Designing an antibody against SdhE

On the bacterial FAD assembly factor SdhE, this antibody Fv covers a partly hydrophobic helix and its preceding loop, a neighboring helical patch, and the C-terminal tail.

Target sequence: MEHDLIVNHLTKLHWACRRGMLELDVLLGNFLKEAYPGLPVEEKKIFVELLECADTDLFAWLLGQEKPAEGKFAKITEAIRCHAQSRVQL

Starting design: VH: EVQLVESGGGLVQPGGSLRLSCAASGFTLSSYRIHWVRQAPGKGLEWVASIYVDLGIISYADSVKGRFTISADTSKNTAYLQMNSLRAEDTAVYYCARLTLILAGSGGFSLTLVYWGQGTLVTVSS VL: DIQMTQSPSSLSASVGDRVTITCRASQSIYNVLAWYQQKPGKAPKLLIYSASYLQSGVPSRFSGSRSGTDFTLTISSLQPEDFATYYCQQGFITPLTFGQGTKVEIK

In silico complex, binder last:
């Protein structure tokens, strides 16, 4: 995908966040709606790249406790996880 | 306090229609994924449909596709299940439930059906 | 679709017994498995989520475990209020699917 064109194309981003996994759809969708607009352009591009990763990797990084092998994803996956904590019910 | 209250159940003939309501209080319905789950008398639980208004996500079980429509009215904080072309096998108690994010250990997350309504009975019979 | 095979369909037990109920998923669901308790005329009540975590307000005699695609609910010492039907449920992908249930009856 051409990352620069997608960064501002919310319809395509909403579609890319729909993975068919219940937990991923919610975490990615909430982040896209609530936190993504406030990201620097450089982080927006990294988020778009993150959406190209395999669902099993995303599940492990976002829902599980594995860290991304590629260091460029460390910051964005932590941002998504921190955002998710704001919605946690105790 | 989080509450879900179903209504609109009743007796209907095969081929008929009913609309179920799931009135939410204590939270903004559009910000959560709302599920309909049914239970035929003496039987187990079967997922029917879900909607997440703010994310634009709607899903249906194959058994109800084309016959049932899930929707919401955010101004009334209420989800709906429009049931058309009803069949005897649609007879069940219909529950609505809210998918809720909770912590799973140190740093993990789970999305689970934590809050359920009391259910509303739909009987499809001649 | 993911099938959840739950066993046994029913069991009889006495107060104080250790009770074990199992579910097997037809494919990997990771740990995305919940256990519910349901009493007649009531909605299901969440007991265990993510295979092994105890929901708030649920007694510690309930526990859950996972081995691959096999999941187990254990009641360490059955109490009178535990006579109910128990369901497992995978929450990994839609359609969400439940086991057929296990009715726990007084002996």
């Amino acid at each position: 995908m051409e990352h620069d064109l997608i960064v501002n194309h919310l319809t395509k981003l909403h579609w890319a966040c729909r993975r068919g996994m219940l937990e991923l759809d919610v975490l990615l969708g909430n982040f896209l709606k609530e936190a993504y607009p406030g990201l620097p352009v450089e982080e927006k591009k990294i988020f778009v790249e993150l959406l190209e990763c395999a669902d099993t990797d995303l599940f492990a990084w976002l829902l599980g406790q594995e860290k991304p092998a590629e260091g460029k994803f460390a910051k964005i996956t932590e941002a998504i996880r921190c955002h998710a904590q704001s919605r946690v019910q105790l | 306090e989080v509450q879900l209250v179903e209504s609109g159940g009743g007796l209907v003939q095969p081929g008929g229609s009913l609309r179920l309501s799931c009135a939410a209080s204590g939270f903004t319905l559009s910000s959560y994924r709302i599920h309909w789950v049914r239970q035929a008398p003496g039987k187990g639980l079967e997922w029917v449909a879900s909607i997440y208004v703010d994310l634009g996500i709607i899903s249906y079980a194959d058994s109800v596709k084309g016959r049932f429509t899930i929707s919401a009215d955010t101004s009334k904080n209420t989800a709906y299940l429009q049931m058309n072309s009803l069949r005897a096998e649609d007879t069940a108690v219909y529950y609505c439930a809210r998918l809720t994010l909770i912590l799973a250990g140190s740093g993990g997350f789970s999305l689970t059906l934590v809050y359920w309504g009391q259910g509303t009975l739909v009987t499809v019979s001649s | 679709d993911i099938q959840m095979t739950q066993s046994p369909s029913s069991l009889s037990a006495s107060v104080g017994d250790r009770v074990t109920i199992t579910c097997r998923a037809s494919q990997s669901i990771y740990n995305v498995l919940a256990w519910y308790q349901q009493k007649p005329g009531k909605a299901p009540k969440l007991l265990i989520y993510s295979a092994s975590y105890l929901q708030s307000g649920v007694p510690s005699r309930f526990s859950g475990s996972r081995s691959g695609t096999d999941f187990t609910l254990t009641i360490s010492s059955l109490q009178p209020e535990d006579f109910a039907t128990y369901y497992c449920q995978q929450g990994f992908i839609t359609p969400l699917t439940f086991g057929q249930g296990t009715k726990v009856e007084i002996k």

Every structure and binding effect here comes from computation, not experiment. Numbering runs sequentially along each chain. Antibody residues are marked heavy or light, and all others belong to SdhE.

1. Is heavy Tyr52Ser/Asp54Glu with light Leu96Trp a stronger binder than the starting design? No, it is predicted to be far weaker. Originally, heavy Tyr52 rests on Val26 and hydrogen-bonds to Asn30, heavy Asp54 meets Lys33, and light Leu96 grazes Leu22. The variant cannot be placed reliably, so the lost tyrosine ring is only one possible cause.

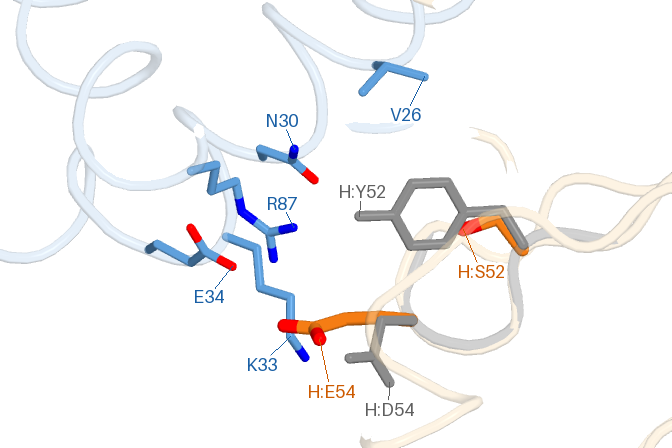
Heavy Tyr52Ser/Asp54Glu overlaid on the earlier pose near Val26, Asn30 and Lys33, with old side chains gray, new ones orange and target residues blue. Here and below, any dashes link polar atoms that lie close in one sampled model; the text goes by what most predictions agree on, which may be fewer bonds.

2. After heavy Phe109Leu, how well does the antibody bind? Probably about as well as before, so the starting design stays. This CDR-H3 residue gives up Arg81, Ala84, Gln85 and Val88 for packing and a backbone hydrogen bond with Leu63, apparently an even trade.

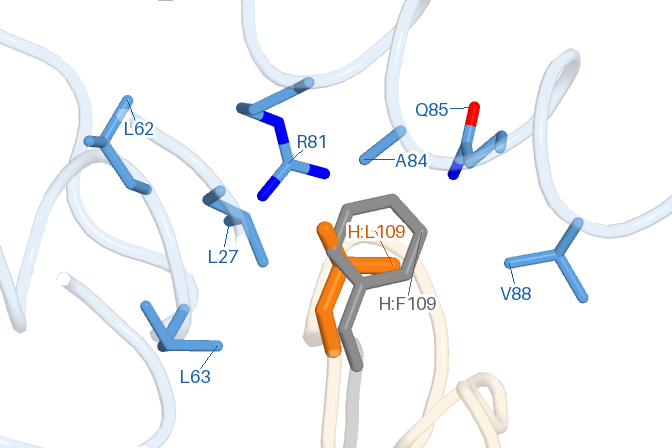
Heavy Phe109Leu beside Leu63, Arg81, Ala84 and Val88.

3. Does heavy Arg33Tyr/Phe109Leu with light Tyr30Asn raise, lower or preserve binding? It raises predicted binding greatly, and this becomes the current lead. Heavy Tyr33 in CDR-H1 covers Leu22 and Val26, where arginine reaches only Leu22. Heavy Leu109 again meets Leu63, and light Asn30 retains the Phe59 contact. A ring plausibly suits the hydrophobic helix face better than a charge, though the mutations share the credit.

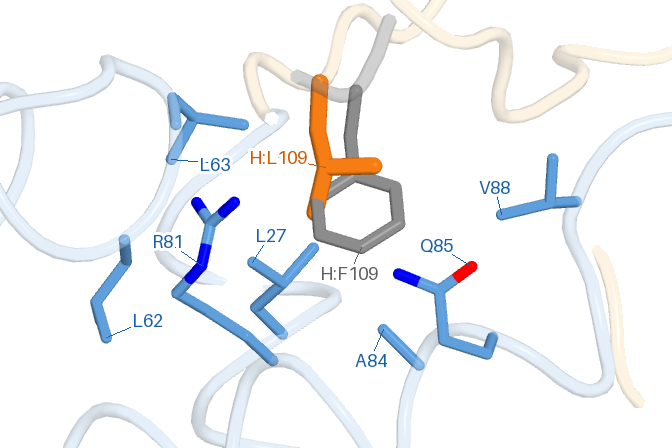
Heavy Phe109Leu among Leu27, Leu62, Leu63 and Arg81.

4. Is the heavy Leu55Phe variant a stronger binder than the current lead? No, it is modelled as far weaker. The CDR-H2 leucine lies against Gly29 and Asn30, while phenylalanine leaves Asn30 and extends to His14, Cys17 and Arg18. Despite its wider reach, the rigid ring may fit this surface poorly.

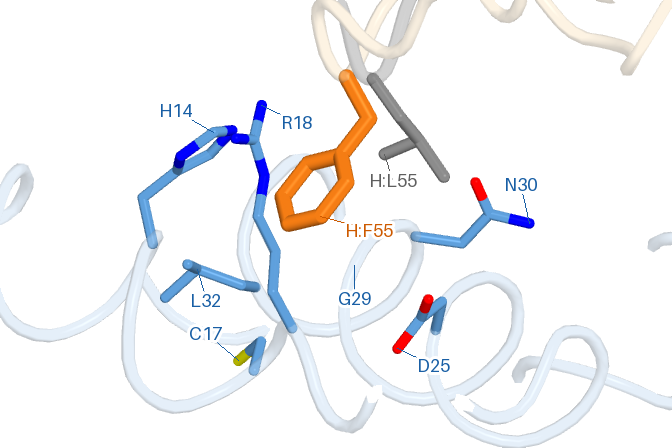
Heavy Leu55Phe near His14, Cys17, Arg18, Gly29 and Asn30.

5. After light Gly91Arg, how well does the antibody bind? Probably less well. The CDR-L3 glycine only brushes Leu22, and arginine merely skims Leu22 and Glu23. Its bulk may unsettle the interface, since light Val32 loses Glu23 and heavy Leu101 loses its backbone hydrogen bond with Gln89.

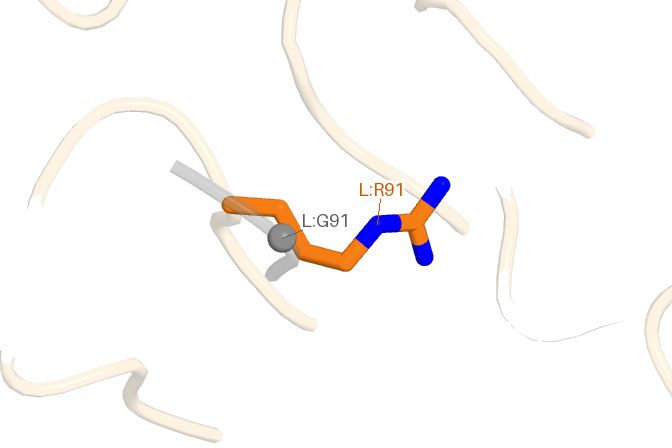
Light Gly91Arg, with no target residue near enough to draw.

6. Does light Phe92Leu raise, lower or preserve binding? It raises predicted binding and joins the current lead. Both residues sit against Met21 and share a backbone hydrogen bond with Leu22. The contacts do not explain the gain, although a smaller side chain might settle more easily beside methionine.

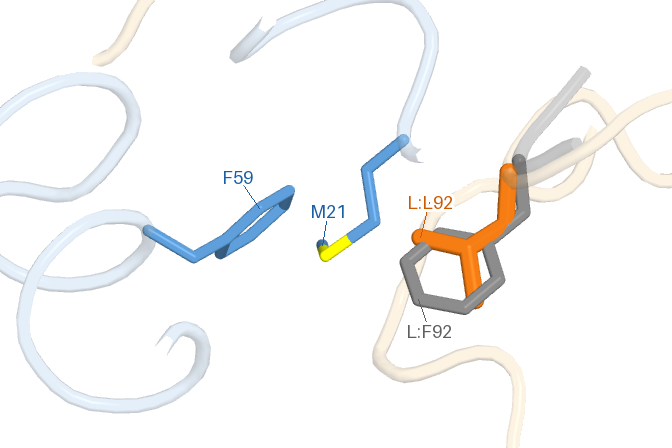
Light Phe92Leu next to Met21 and Phe59.

7. Is heavy Tyr32His/Ile57Leu/Tyr115Trp a stronger binder than the current lead? No, it is predicted to be equivalent and is set aside. Heavy position 32 makes no lasting contact either way, and heavy Leu57 meets Arg18 as isoleucine does. Heavy Trp115 loses a faint touch on Gln89, and other CDR-H3 contacts there also disappear, without evident net cost.

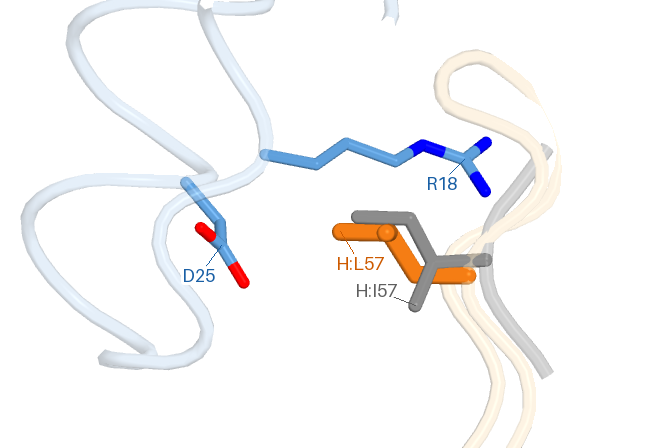
Heavy Ile57Leu beside Arg18 and Asp25.

8. After heavy Ser31Ala/Tyr32His/Leu55Lys, how well does the antibody bind? Probably far less well. In the current lead, heavy Ser31 grazes Arg87, heavy Tyr32 has no stable partner, and heavy Leu55 covers Gly29 and Asn30 while its backbone bonds to Arg18. Putting a charge in that packed spot is a plausible culprit, but the variant has no trustworthy pose to check.

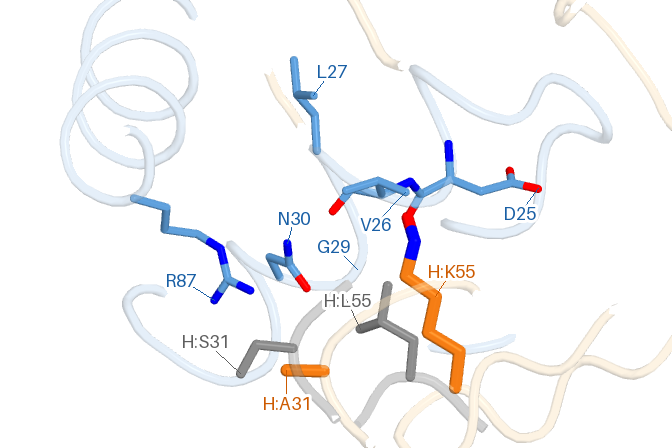
Heavy Ser31Ala/Leu55Lys with Asp25, Gly29, Asn30 and Arg87.

9. Does heavy Leu99Met/Ile102Leu raise, lower or preserve binding? It raises computed binding, and both mutations enter the current lead. Heavy Met99 settles against Leu22, which leucine hardly reaches, while heavy Leu102 keeps the Gln89 contact. Nearby, heavy Leu101 gains Leu27 and heavy Leu111 gains Leu22. Together, the mutations seem to seat CDR-H3 more snugly on the hydrophobic helix.

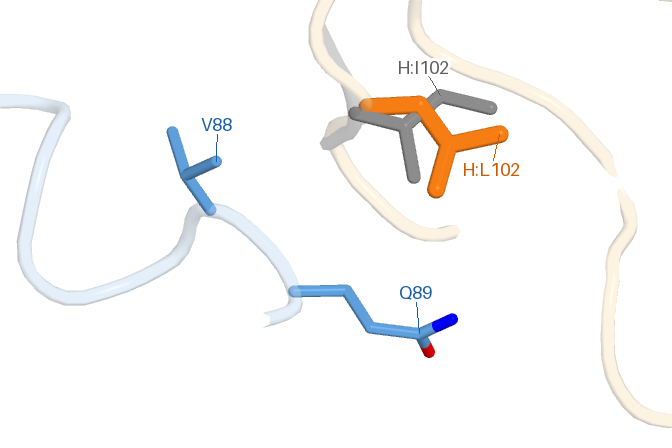
Heavy Ile102Leu beside Val88 and Gln89.

10. Is heavy Tyr33Arg/Leu109Phe a stronger binder than the current lead? No, this double reversion is predicted to be far weaker. Heavy Arg33 holds Leu22 but loses Val26, while heavy Phe109 keeps Leu63 and regains the C-terminal patch. Since the swap at heavy 109 alone is neutral in trial 2, losing the tyrosine is the likelier cause.

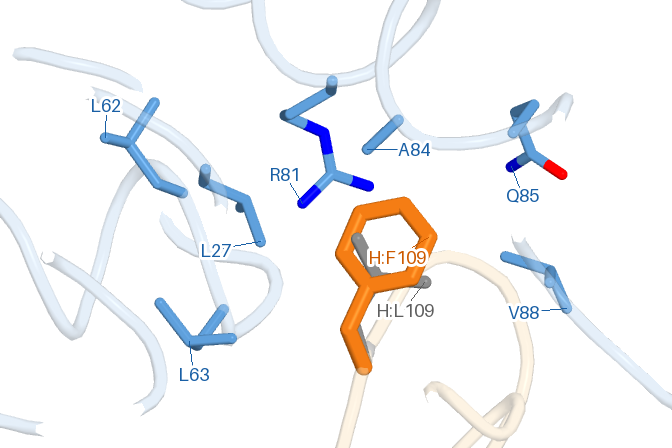
Heavy Leu109Phe among Leu63, Arg81, Ala84, Gln85 and Val88.

11. After heavy Leu103Ile, how well does the antibody bind? Probably about as well as before, so leucine stays. Isoleucine keeps Val88 and adds Leu90, the target's last residue, which may be too mobile to offer much.

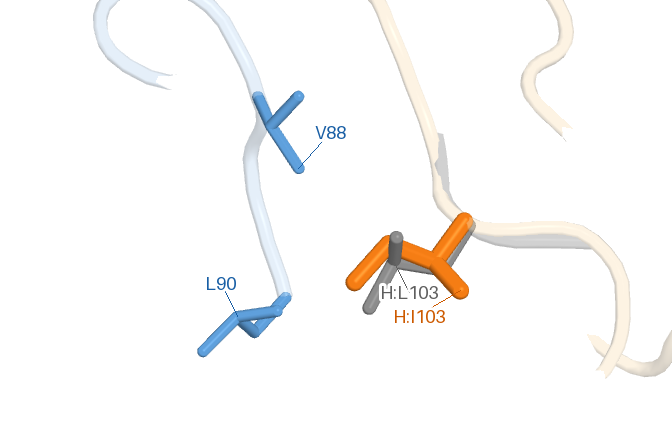
Heavy Leu103Ile with Val88 and Leu90.

12. Does heavy Tyr52His/Asp54Gly/Leu109Ile raise, lower or preserve binding? It lowers predicted binding. Heavy His52 lacks the tyrosine's packing on Val26 and its hydrogen bonds to Asn30 and Arg87. Heavy Gly54 loses a backbone hydrogen bond to Lys33, and heavy Ile109 leaves Leu63 for Ala84, Gln85 and Val88. Any of these could contribute.

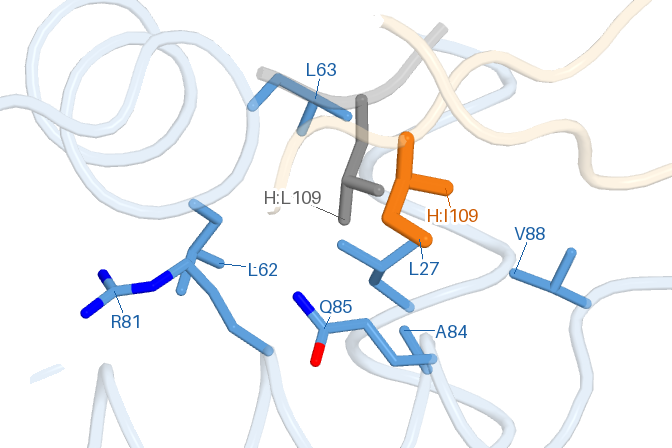
Heavy Leu109Ile near Leu63, Ala84, Gln85 and Val88.

13. Is heavy Tyr33Glu/Gly107Ser/Leu109Phe a stronger binder than the current lead? No, it is expected to be weaker. Heavy Ser107 adds a side-chain hydrogen bond to Arg81, and heavy Phe109 shifts its packing from Leu63 to the C-terminal patch. Heavy Glu33 keeps Val26 but loses Leu22, again suggesting that charge suits this spot poorly.

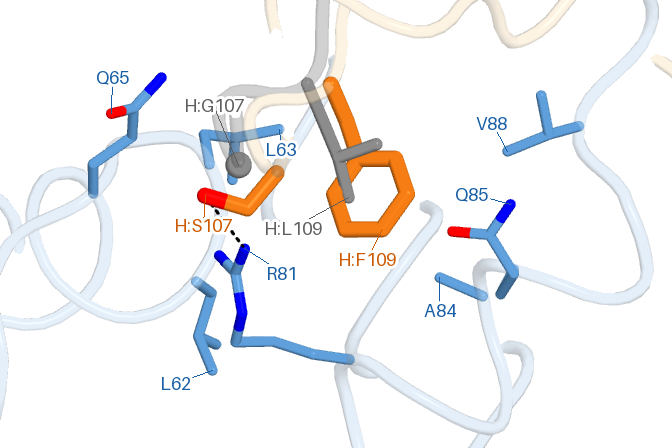
Heavy Gly107Ser/Leu109Phe with Leu63, Gln65, Arg81 and Val88.

14. After heavy Leu109Arg with light Asn30Ala, how well does the antibody bind? Probably far less well. Light Ala30 still meets Phe59, but heavy Arg109 loses Leu63 and finds no steady replacement. The antibody shifts, gaining some polar contacts while losing backbone hydrogen bonds to Arg81 and Glu23. A positive charge may be unwelcome on this nonpolar patch near Arg81.

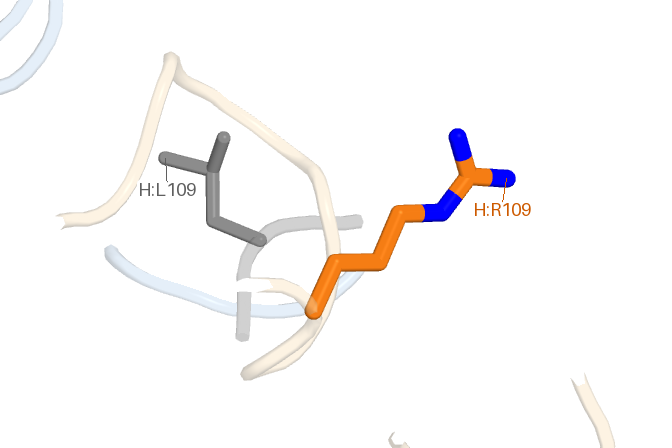
Heavy Leu109Arg, with the old binder overlaid on the new pose and no target residue near enough to draw.

15. Does heavy Leu101Gln/Leu109Tyr raise, lower or preserve binding? It lowers modelled binding. Heavy Gln101 still touches Val88 and hydrogen-bonds to Gln89 but loses Leu27, while heavy Tyr109 lets go of Leu63 and gains no stable contact. Both add polarity where plain hydrocarbon seems to fit better.

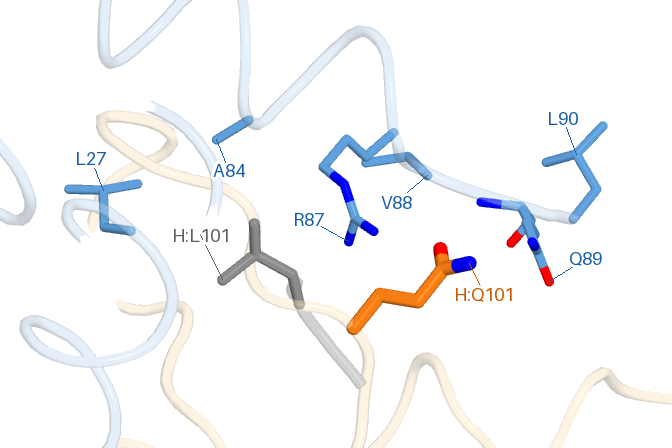
Heavy Leu101Gln near Leu27, Val88 and Gln89.

The best design overall comes from trial 9 and is predicted to bind far better than the start. It carries heavy Arg33Tyr/Leu99Met/Ile102Leu/Phe109Leu and light Tyr30Asn/Phe92Leu.

Final sequence: VH: EVQLVESGGGLVQPGGSLRLSCAASGFTLSSYYIHWVRQAPGKGLEWVASIYVDLGIISYADSVKGRFTISADTSKNTAYLQMNSLRAEDTAVYYCARMTLLLAGSGGLSLTLVYWGQGTLVTVSS VL: DIQMTQSPSSLSASVGDRVTITCRASQSINNVLAWYQQKPGKAPKLLIYSASYLQSGVPSRFSGSRSGTDFTLTISSLQPEDFATYYCQQGLITPLTFGQGTKVEIK

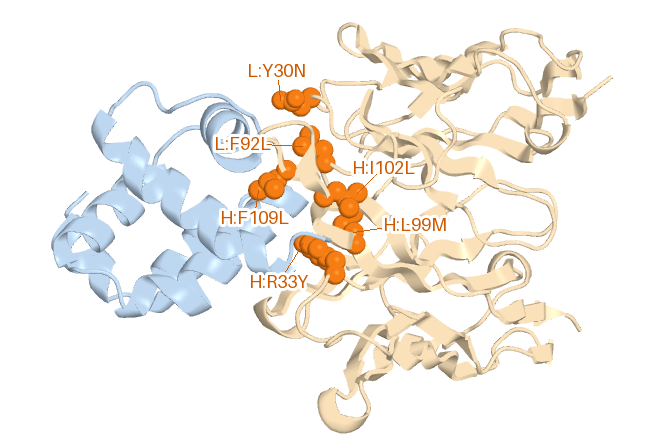
The final complex, with SdhE pale blue, the antibody pale orange and side chains that differ from the start as orange spheres.

The predictions favor uncharged, close-fitting side chains around SdhE's Met21, Leu22, Val26 and Leu27. That means tyrosines at heavy 33 and 52, the latter also supplying hydrogen bonds, methionine at heavy 99, and leucines at heavy 101, heavy 111 and light 92. Leucine also suits heavy 55, over Gly29 and Asn30, and heavy 109, against Leu63, although phenylalanine does about as well at heavy 109 when swapped alone. Of these preferences, only those at light 92 and heavy 55 are isolated by single mutations.

The predictions argue against a bulky ring at heavy 55 and arginine at light 91. More tentatively, they disfavor charge at heavy 33, 55 or 109, added polarity at heavy 101 or 109, and smaller residues at heavy 52. Extra contacts with the C-terminal end bring little predicted benefit, so the fit over the hydrophobic helix appears to matter most.